The starting design is a nanobody of 119 residues directed at an XVIPCD domain-containing protein from Rhodanobacter. All structures and effects on binding described here are computed, and none has been measured. Residues are numbered sequentially along each chain, not by an antibody convention.

Target sequence: MTKLKELGYHDADGNSLEADGSFGPHTRAAVEAFQRDHQLIVDGEVGPRTLHALEQAVQQKSHDETVRLDDLRHPDHALYQQALTGVQHIDATIGRRPDTRSENLAAALAVAAREQGLQRIDQVMLSENGTRAFALEYGSFARMAHVQTAEAVRTSASESSVMWAEANHRDMCHTTVAQPMPVPQPVPQAMGR

Starting design: QVQLAETGGGLVQPGGARTLSCAASESISNFDGMGWYRQAPGKPRELVAEIFSSGNTKYGDSLKGRFTISRDNAANTVNLQMNNLAPEDTALYYCNAVKIRDLDLSDYWGQGTQVTVSS

Computed backbone of the complex, before any changes:
Amino acid sequence: MTKLKELGYHDADGNSLEADGSFGPHTRAAVEAFQRDHQLIVDGEVGPRTLHALEQAVQQKSHDETVRLDDLRHPDHALYQQALTGVQHIDATIGRRPDTRSENLAAALAVAAREQGLQRIDQVMLSENGTRAFALEYGSFARMAHVQTAEAVRTSASESSVMWAEANHRDMCHTTVAQPMPVPQPVPQAMGR
Amino acid sequence: QVQLAETGGGLVQPGGARTLSCAASESISNFDGMGWYRQAPGKPRELVAEIFSSGNTKYGDSLKGRFTISRDNAANTVNLQMNNLAPEDTALYYCNAVKIRDLDLSDYWGQGTQVTVSS
């Protein structure tokens, strides 16, 4: 039901679907429209093949609508660019031309840095055997985040941008819908009031 | 020469719990990160959990909620509490420590301790 509405399907008369959990003639029409669009058996029923197709279509729509980390409009574009600069320095050191794997690794590092609360990436380093790549923020203590290098170079910048968006959505839900909580108050000393 | 020693492995029944400990030959405060990896036969080594000097933690994707990493400064150990163990958790568990010095990153590994979950 909700997945059909997210994908823009509506009843036979063109009205928006209600995401109320009811299955009726309007929901059936929307299921049938989806089935036609995806070359499924058009029976108006959500069977295993229709459900699988719905899940894939919602995932693809999420990918298509995600602002990419390499886009100047992305809130963490600066982390991506700093990561990419660090990766390109490693590329130069080992005589490698930067390519899509460099961009993939930089995007994965930016996501990892966000997850660990880094505000900037001052340097990128590889572990001695190259199996991990580290994003470092220098200060009183170095803050760090890392990724598995082989996995990260295979994870597209588009996939990393989706991972970022999913993490951000979770954080926004936790921070924006909170009941008032008691704020711990320092107890003033009884003297000098 | 940094040395890491894992303890706490062994045989455990499904649904059971176990705590692994990693002792270091120097103060654990000297490391920028410490953690646990595991490797089952025929599989690549994977992250289980780590804790950084900042206090931040990171867990493997499939392990959240069942495993907890902590530092014990008094004992000079990094500990992994594992709950609700299942046969798929059977692996050799390695301690890892990371140090950053003068723009160099060094990492250190223990010998590993076997955890076997039988049914």
């Amino acid at each position: 039901m909700t997945k059909l509405k997210e994908l823009g399907y509506h009843d036979a008369d063109g009205n928006s679907l209600e995401a109320d959990g009811s299955f009726g003639p309007h929901t059936r029409a929307a299921v049938e429209a989806f089935q036609r669009d995806h070359q499924l058996i058009v029976d108006g029923e959500v069977g295993p093949r229709t459900l699988h197709a719905l899940e894939q279509a919602v995932q693809q729509k999420s990918h298509d609508e995600t602002v990419r980390l390499d886009d100047l409009r992305h809130p963490d574009h600066a982390l991506y660019q700093q990561a990419l600069t660090g990766v390109q320095h490693i590329d130069a050191t080992i005589g490698r031309r930067p390519d899509t794997r460099s961009e993939n690794l930089a995007a994965a590092l930016a996501v990892a840095a966000r997850e660990q609360g880094l505000q900037r990436i001052d340097q990128v380093m590889l572990s001695e055997n190259g199996t991990r790549a580290f994003a470092l923020e220098y200060g009183s203590f170095a803050r760090m985040a890392h990724v598995q290098t082989a996995e990260a170079v295979r994870t597209s910048a588009s996939e990393s941008s989706v991972m970022w968006a999913e993490a951000n959505h979770r954080d926004m839900c936790h921070t924006t819908v909170a009941q008032p909580m008691p704020v711990p108050q320092p107890v003033p000393q009884a003297m000098g009031r | 020469q940094v040395q890491l020693a894992e303890t706490g492995g062994g045989l455990v029944q499904p649904g059971g719990a176990r705590t692994l400990s990693c002792a270091a030959s120097e103060s654990i405060s000297n490391f920028d990160g410490m953690g646990w990896y595991r490797q089952a036969p025929g599989k690549p080594r994977e992250l289980v959990a780590e804790i950084f000097s900042s206090g931040n933690t990171k867990y493997g994707d499939s392990l959240k909620g069942r495993f907890t990493i902590s530092r014990d400064n008094a004992a000079n150990t990094v500990n992994l509490q594992m709950n609700n163990l299942a046969p798929e958790d059977t692996a050799l568990y390695y301690c890892n420590a990371v140090k950053i010095r003068d723009l160099d990153l060094s990492d250190y590994w223990g010998q590993g301790t076997q955890v076997t979950v039988s049914s």

The nanobody sits mainly against the target's strands. Its CDR3 residues Val98, Ile100 and Leu105 cover a hydrophobic patch formed by the target's Met125, Phe134, Leu136 and Met144, and the binder's Asp32 and Phe52 also rest on Met144. The target's Arg132 forms hydrogen bonds with the binder's Tyr37 and Asn96 and a salt bridge with Asp107. From CDR2, Glu50 hydrogen-bonds to the target's His146, while Lys58 and Asn56 bond to the backbones of His146 and Gln116, respectively. This design is the initial running best, and each candidate is built from and compared with the running best of the moment.

The first candidate changes glutamate 50 to asparagine and threonine 57 to valine, both in CDR2. Glu50 lies against the target's His146 and hydrogen-bonds to it, whereas Thr57 only grazes the target's Gln116. Predicted binding is weaker. No reliable pose emerges, so new contacts cannot be assigned. The shorter, neutral asparagine may fail to reach the histidine, although the two substitutions cannot be separated.

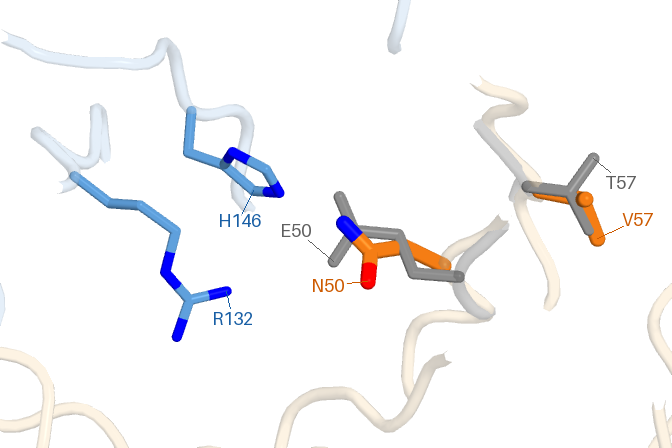
Glutamate 50 to asparagine and threonine 57 to valine, overlaid on the earlier pose near Arg132 and His146, with old side chains gray, new ones orange and target residues blue. Each close-up shows one of several predicted models, with close polar atoms joined by dashes; the discussion ignores those that don't recur across predictions.

In CDR3, asparagine 96 to glutamine lengthens a side chain that hydrogen-bonds to the target's Arg132. This candidate has weaker predicted binding, and its placement is uncertain. Since the amide group is retained, the extra methylene may simply carry it out of position.

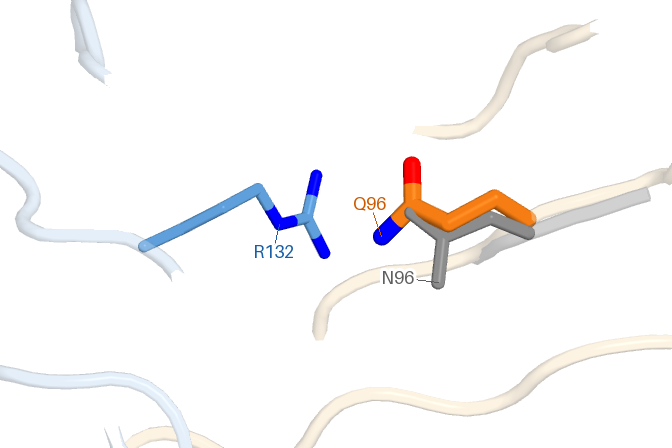
Asparagine 96 to glutamine, beside the target's Arg132.

Asparagine 96 to tyrosine replaces the same partner of Arg132 with an aromatic ring. Predicted binding is weaker here too, with no dependable pose. Both replacements are larger than asparagine, which suggests that space beside the arginine is limited.

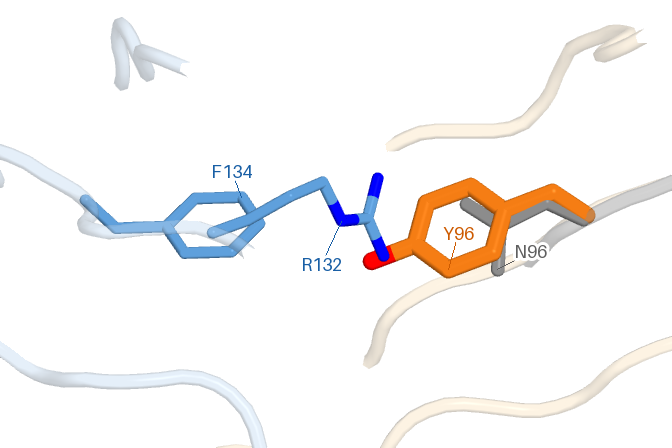
Asparagine 96 to tyrosine, overlaid on the earlier pose with the target's Arg132 and Phe134.

The next candidate combines aspartate 104 to glycine with aspartate 107 to isoleucine in CDR3. Asp104 brushes the target's Met125, and Asp107 makes the salt bridge to Arg132. The pair weakens predicted binding and leaves the complex poorly defined. Isoleucine cannot pair with a positive charge, a plausible cause, but glycine could also loosen the loop.

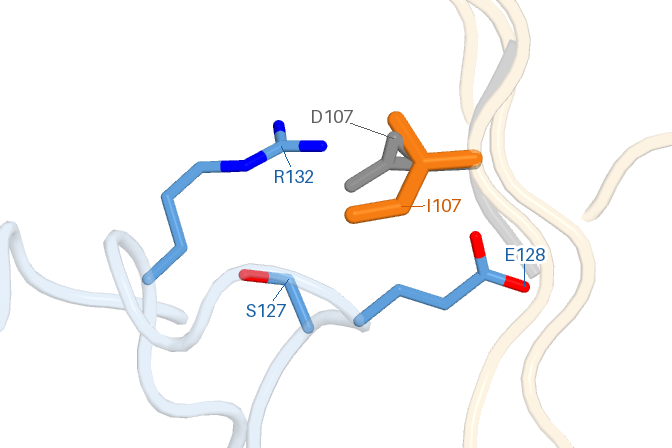
Aspartate 107 to isoleucine, overlaid on the earlier pose with the target's Ser127, Glu128 and Arg132.

Glutamate 50 to alanine, made alone, trims the partner of the target's His146 to a methyl group. Binding is predicted to be weaker, and the nanobody cannot be placed with confidence. The glutamate therefore appears to matter in its own right, probably for both its reach and its hydrogen-bonding carboxylate.

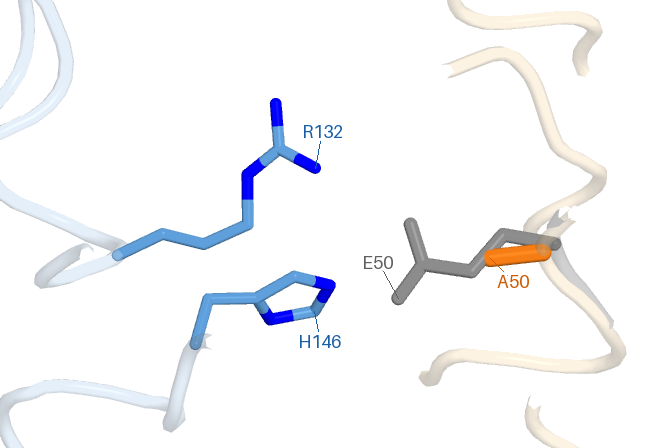
Glutamate 50 to alanine, overlaid on the earlier pose with the target's Arg132 and His146.

Leucine 103 to arginine alters a CDR3 residue in slight contact with the target's Gln123, Met125 and Tyr138. Predicted binding is much stronger, and this candidate becomes the running best. The arginine touches the same residues just as lightly, while the binder's Val98 gains packing against the target's Met144. These contacts do not explain so large a gain, although a charged side chain may suit this peripheral position better than leucine.

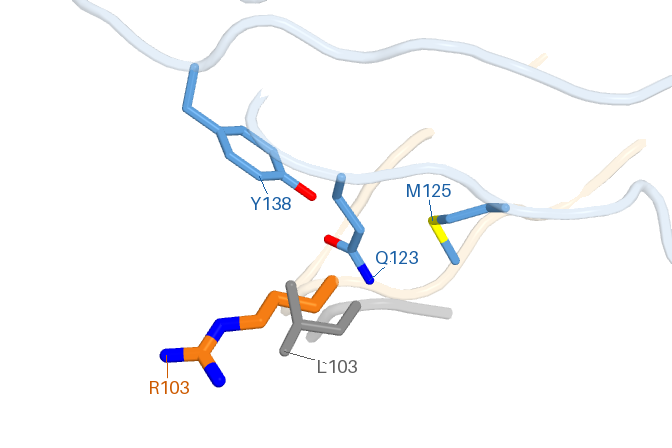
Leucine 103 to arginine, near the target's Gln123, Met125 and Tyr138.

With Arg103 in place, leucine 105 to tryptophan enlarges the CDR3 residue that rests on the target's Met125 and Phe134. The result is much weaker predicted binding, without a trustworthy pose. The rigid indole is probably too large for a site that leucine fits.

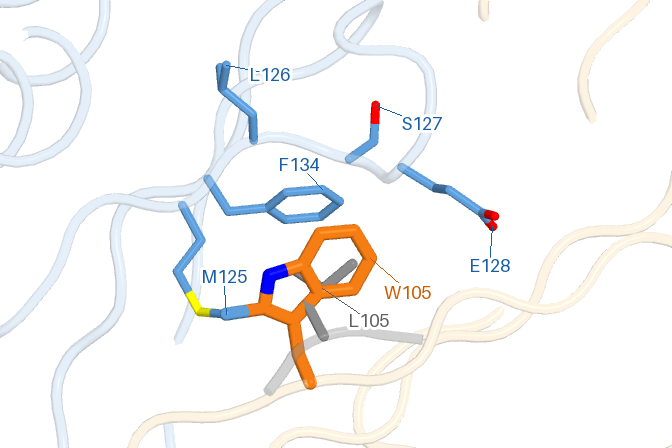
Leucine 105 to tryptophan, near the target's Met125, Leu126, Ser127, Glu128 and Phe134.

Serine 29 to asparagine changes a CDR1 residue that has no lasting contact with the target. Predicted binding is essentially unchanged, and the running best stands. The asparagine finds no stable partner either, consistent with a position outside the interface.

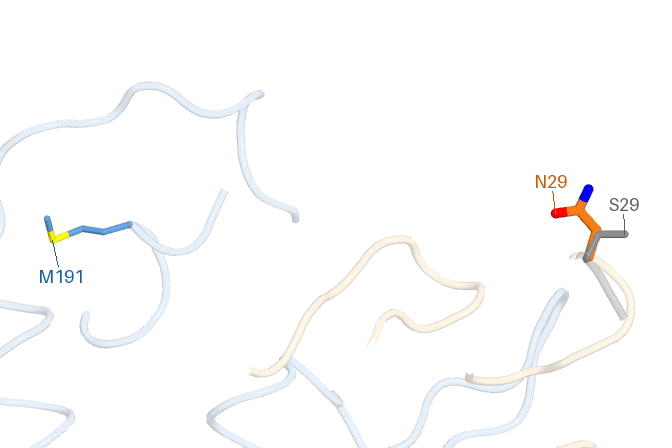
Serine 29 to asparagine, shown with the target's Met191.

Serine 53 to methionine in CDR2 comes together with aspartate 104 to serine in CDR3. The original residues only skim the target, at Ala142 and Met125 respectively. Predicted binding is stronger, and both substitutions pass into the running best. Met53 and the neighboring Ser54 now pack against the target's Phe141, while Ser104 remains in faint contact with Met125. Covering the aromatic ring may help, but so may removing the charge at 104, and neither change is tested alone.

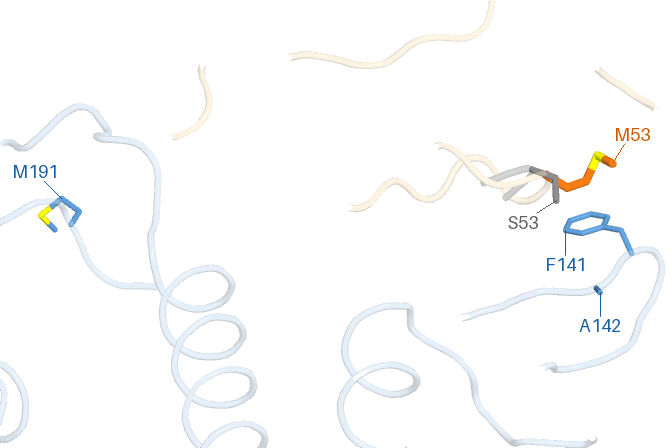
Serine 53 to methionine, with the target's Phe141, Ala142 and Met191.

Another candidate pairs methionine 53 to asparagine with arginine 103 to leucine. In the running best, Met53 lies on the target's Phe141 and Arg103 has settled against Tyr138. This combination gives weaker predicted binding. Asn53 still meets Phe141, but Leu103 leaves Tyr138 and only grazes Met125. The binder's Ser54 and Val98 lose their packing on Phe141 and Phe134, respectively, while Ile100 gains Met125 and Leu105 makes backbone hydrogen bonds to the target's Leu126 and Glu128. Given the earlier gain from arginine, its removal is the likelier cause, though Asn53 may contribute.

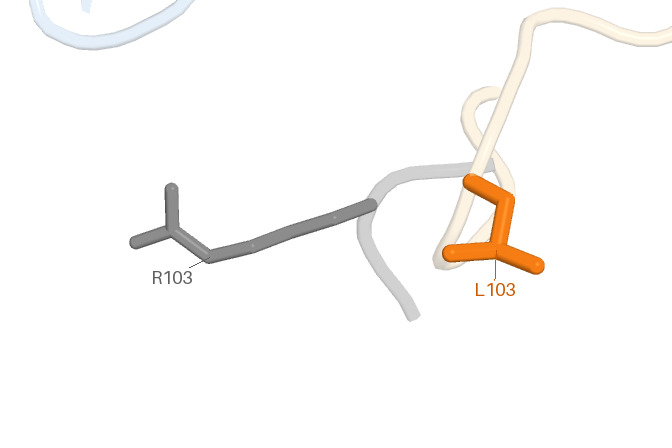
Arginine 103 to leucine, with the earlier binder overlaid on the new pose and no target residue near enough to draw.

Serine 54 to valine and arginine 103 to tryptophan replace binder residues that contact the target's Phe141 and Tyr138, respectively. Predicted binding is weaker, so neither is kept. The nanobody shifts, with Val54 meeting Phe141 and Arg143, and Trp103 barely reaching Met125. The binder's Leu105 and Ser106 gain hydrogen bonds to the target's Glu128, but Asn56 and Lys58 lose theirs to the target backbone, and Val98 leaves Met144. A hydrophobic residue again seems a poor substitute for Arg103, though the valine could share responsibility.

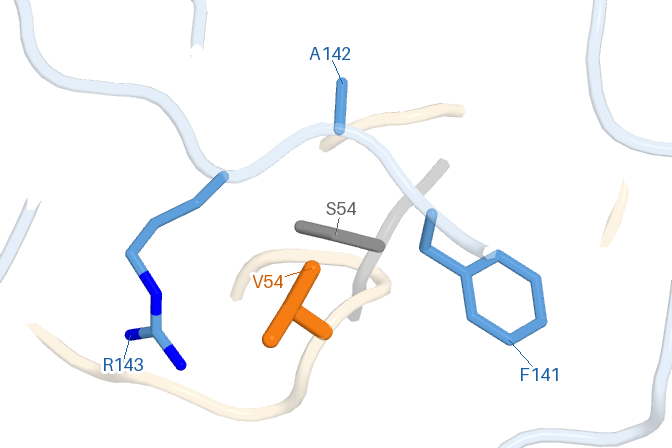
Serine 54 to valine, beside the target's Phe141, Ala142 and Arg143.

Phenylalanine 52 to tryptophan expands a CDR2 ring seated among the target's Gln116, Met144 and His146. Binding is predicted to be much weaker. In an altered pose, Trp52 keeps Met144 and His146 but trades Gln116 for Phe134. The binder's Lys58 loses its bond to the His146 backbone, and Val98 separates from Met144. The larger ring probably displaces its neighbors, and new contacts by Lys58, Ile100 and Leu105 do not appear to compensate.

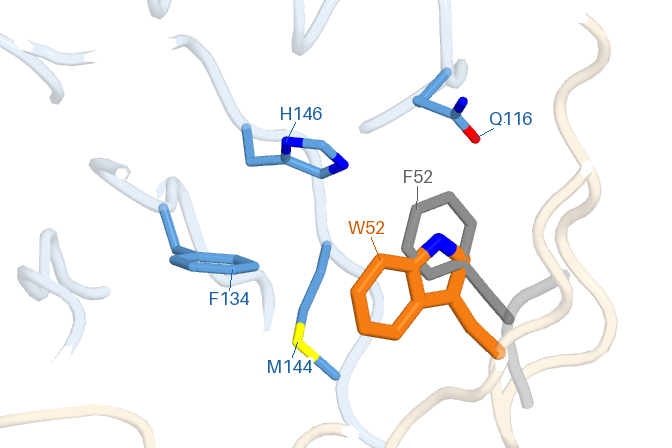
Phenylalanine 52 to tryptophan, among the target's Gln116, Phe134, Met144 and His146.

In CDR1, aspartate 32 to asparagine removes the charge from a residue lying against the target's Met144. Stronger predicted binding makes this the new running best. Asn32 retains Met144, adds packing on Phe141 and hydrogen-bonds to the backbone of Ala142, although the binder's Ser54 loses Phe141 and Asn56 loses its bond to Gln116. An amide can donate a hydrogen bond, unlike a carboxylate, and is probably easier to bury beside nonpolar residues.

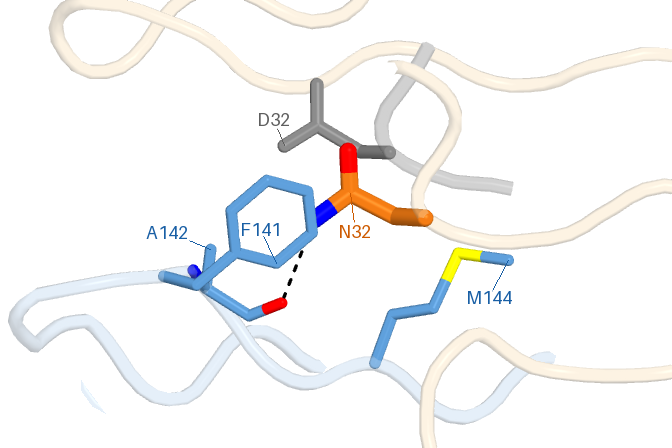
Aspartate 32 to asparagine, with the target's Phe141, Ala142 and Met144.

Asparagine 32 to tyrosine puts a ring in place of the amide that contacts the target's Phe141, Ala142 and Met144. Predicted binding becomes much weaker. The nanobody moves, and Tyr32 packs on Tyr138, Ala142 and Met144 without the backbone hydrogen bond. The binder's Ile100 exchanges Ala142 and Met144 for Tyr138, and Tyr37 no longer packs on Arg132, although Asn56 regains its bond to Gln116. The tyrosine seems to crowd Ile100 out of its site.

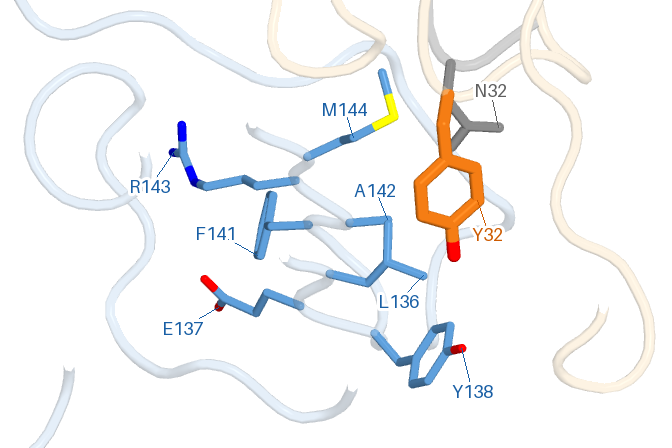
Asparagine 32 to tyrosine, near the target's Leu136, Tyr138, Phe141, Ala142 and Met144.

Methionine 53 to isoleucine introduces a branched side chain where the binder covers the target's Phe141. Predicted binding stays about the same, and methionine is retained. Ile53 preserves the contact, apparently serving as well, although the binder's Asn32 loses its packing on Met144.

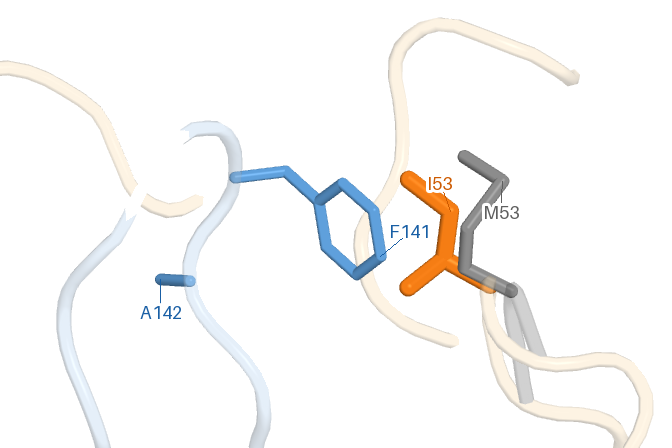
Methionine 53 to isoleucine, beside the target's Phe141 and Ala142.

Methionine 53 to glutamate brings a negative charge to the same contact with Phe141. Predicted binding is comparable, leaving the running best as it is. Glu53 also packs on the ring, perhaps through its methylene groups, so a fully hydrophobic residue seems unnecessary.

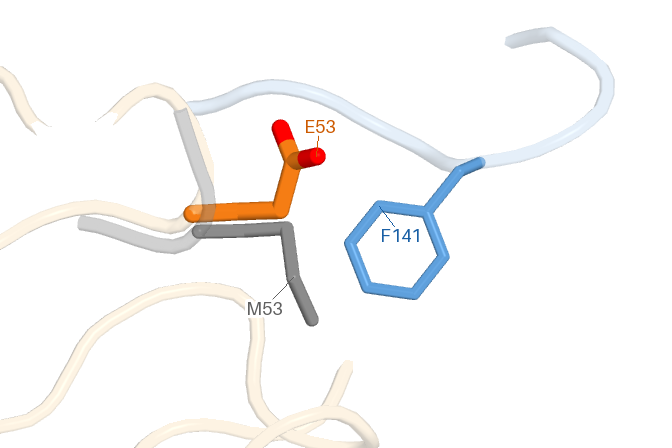
Methionine 53 to glutamate, against the target's Phe141.

Methionine 53 to tryptophan offers Phe141 a large aromatic partner. There is little change in predicted binding, and the substitution is not adopted. Trp53 contacts Phe141 as well as Met181 and Val183 near the target's C-terminus, and the binder's Ser29 and Arg71 also reach Met181. This proline-rich tail may be too mobile for the added contacts to help.

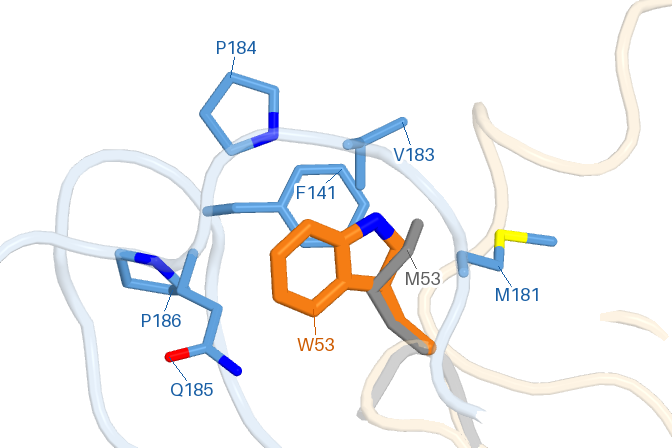
Methionine 53 to tryptophan, with the earlier binder overlaid on the new pose near the target's Phe141, Met181 and Val183.

The best design overall carries aspartate 32 to asparagine, serine 53 to methionine, leucine 103 to arginine and aspartate 104 to serine. Its predicted binding is much stronger than that of the starting design, and its interface is modelled with confidence.

Final design: QVQLAETGGGLVQPGGARTLSCAASESISNFNGMGWYRQAPGKPRELVAEIFMSGNTKYGDSLKGRFTISRDNAANTVNLQMNNLAPEDTALYYCNAVKIRDRSLSDYWGQGTQVTVSS

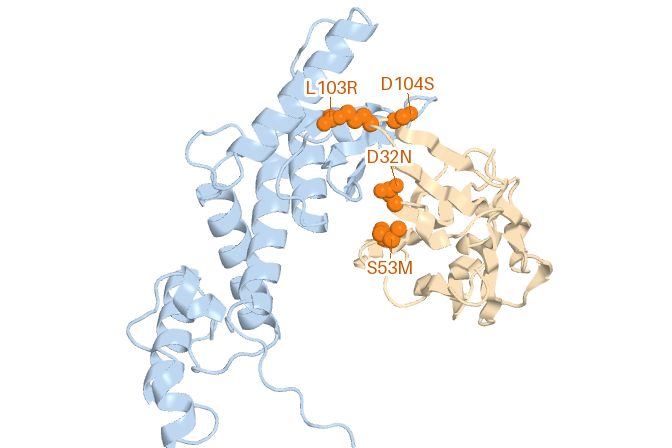
The final complex, with the target pale blue, the binder pale orange and the side chains that differ from the start as orange spheres.

Against this target, the predictions favor a closely fitted hydrophobic center, with the binder's Phe52, Val98, Ile100 and Leu105 covering the target's Met125, Phe134, Leu136 and Met144. They also favor keeping the polar partners around it: Tyr37, a compact Asn96 and an acidic Asp107 for the target's Arg132, and Glu50 and Lys58 for His146. At the edges, the preferred binder residues are a small neutral amide at 32, bonded to the target's Ala142 backbone, and arginine at 103, beside Tyr138. Position 53 accepts varied side chains that reach the target's Phe141, and Ser104 is supported only in combination with Met53. The changes to avoid are larger aromatic residues at 32, 52 and 105, enlargement at 96, shortening at 50 and, less certainly, loss of the acid at 107. Additional contacts alone do not ensure stronger predicted binding, particularly when they come at the expense of existing ones.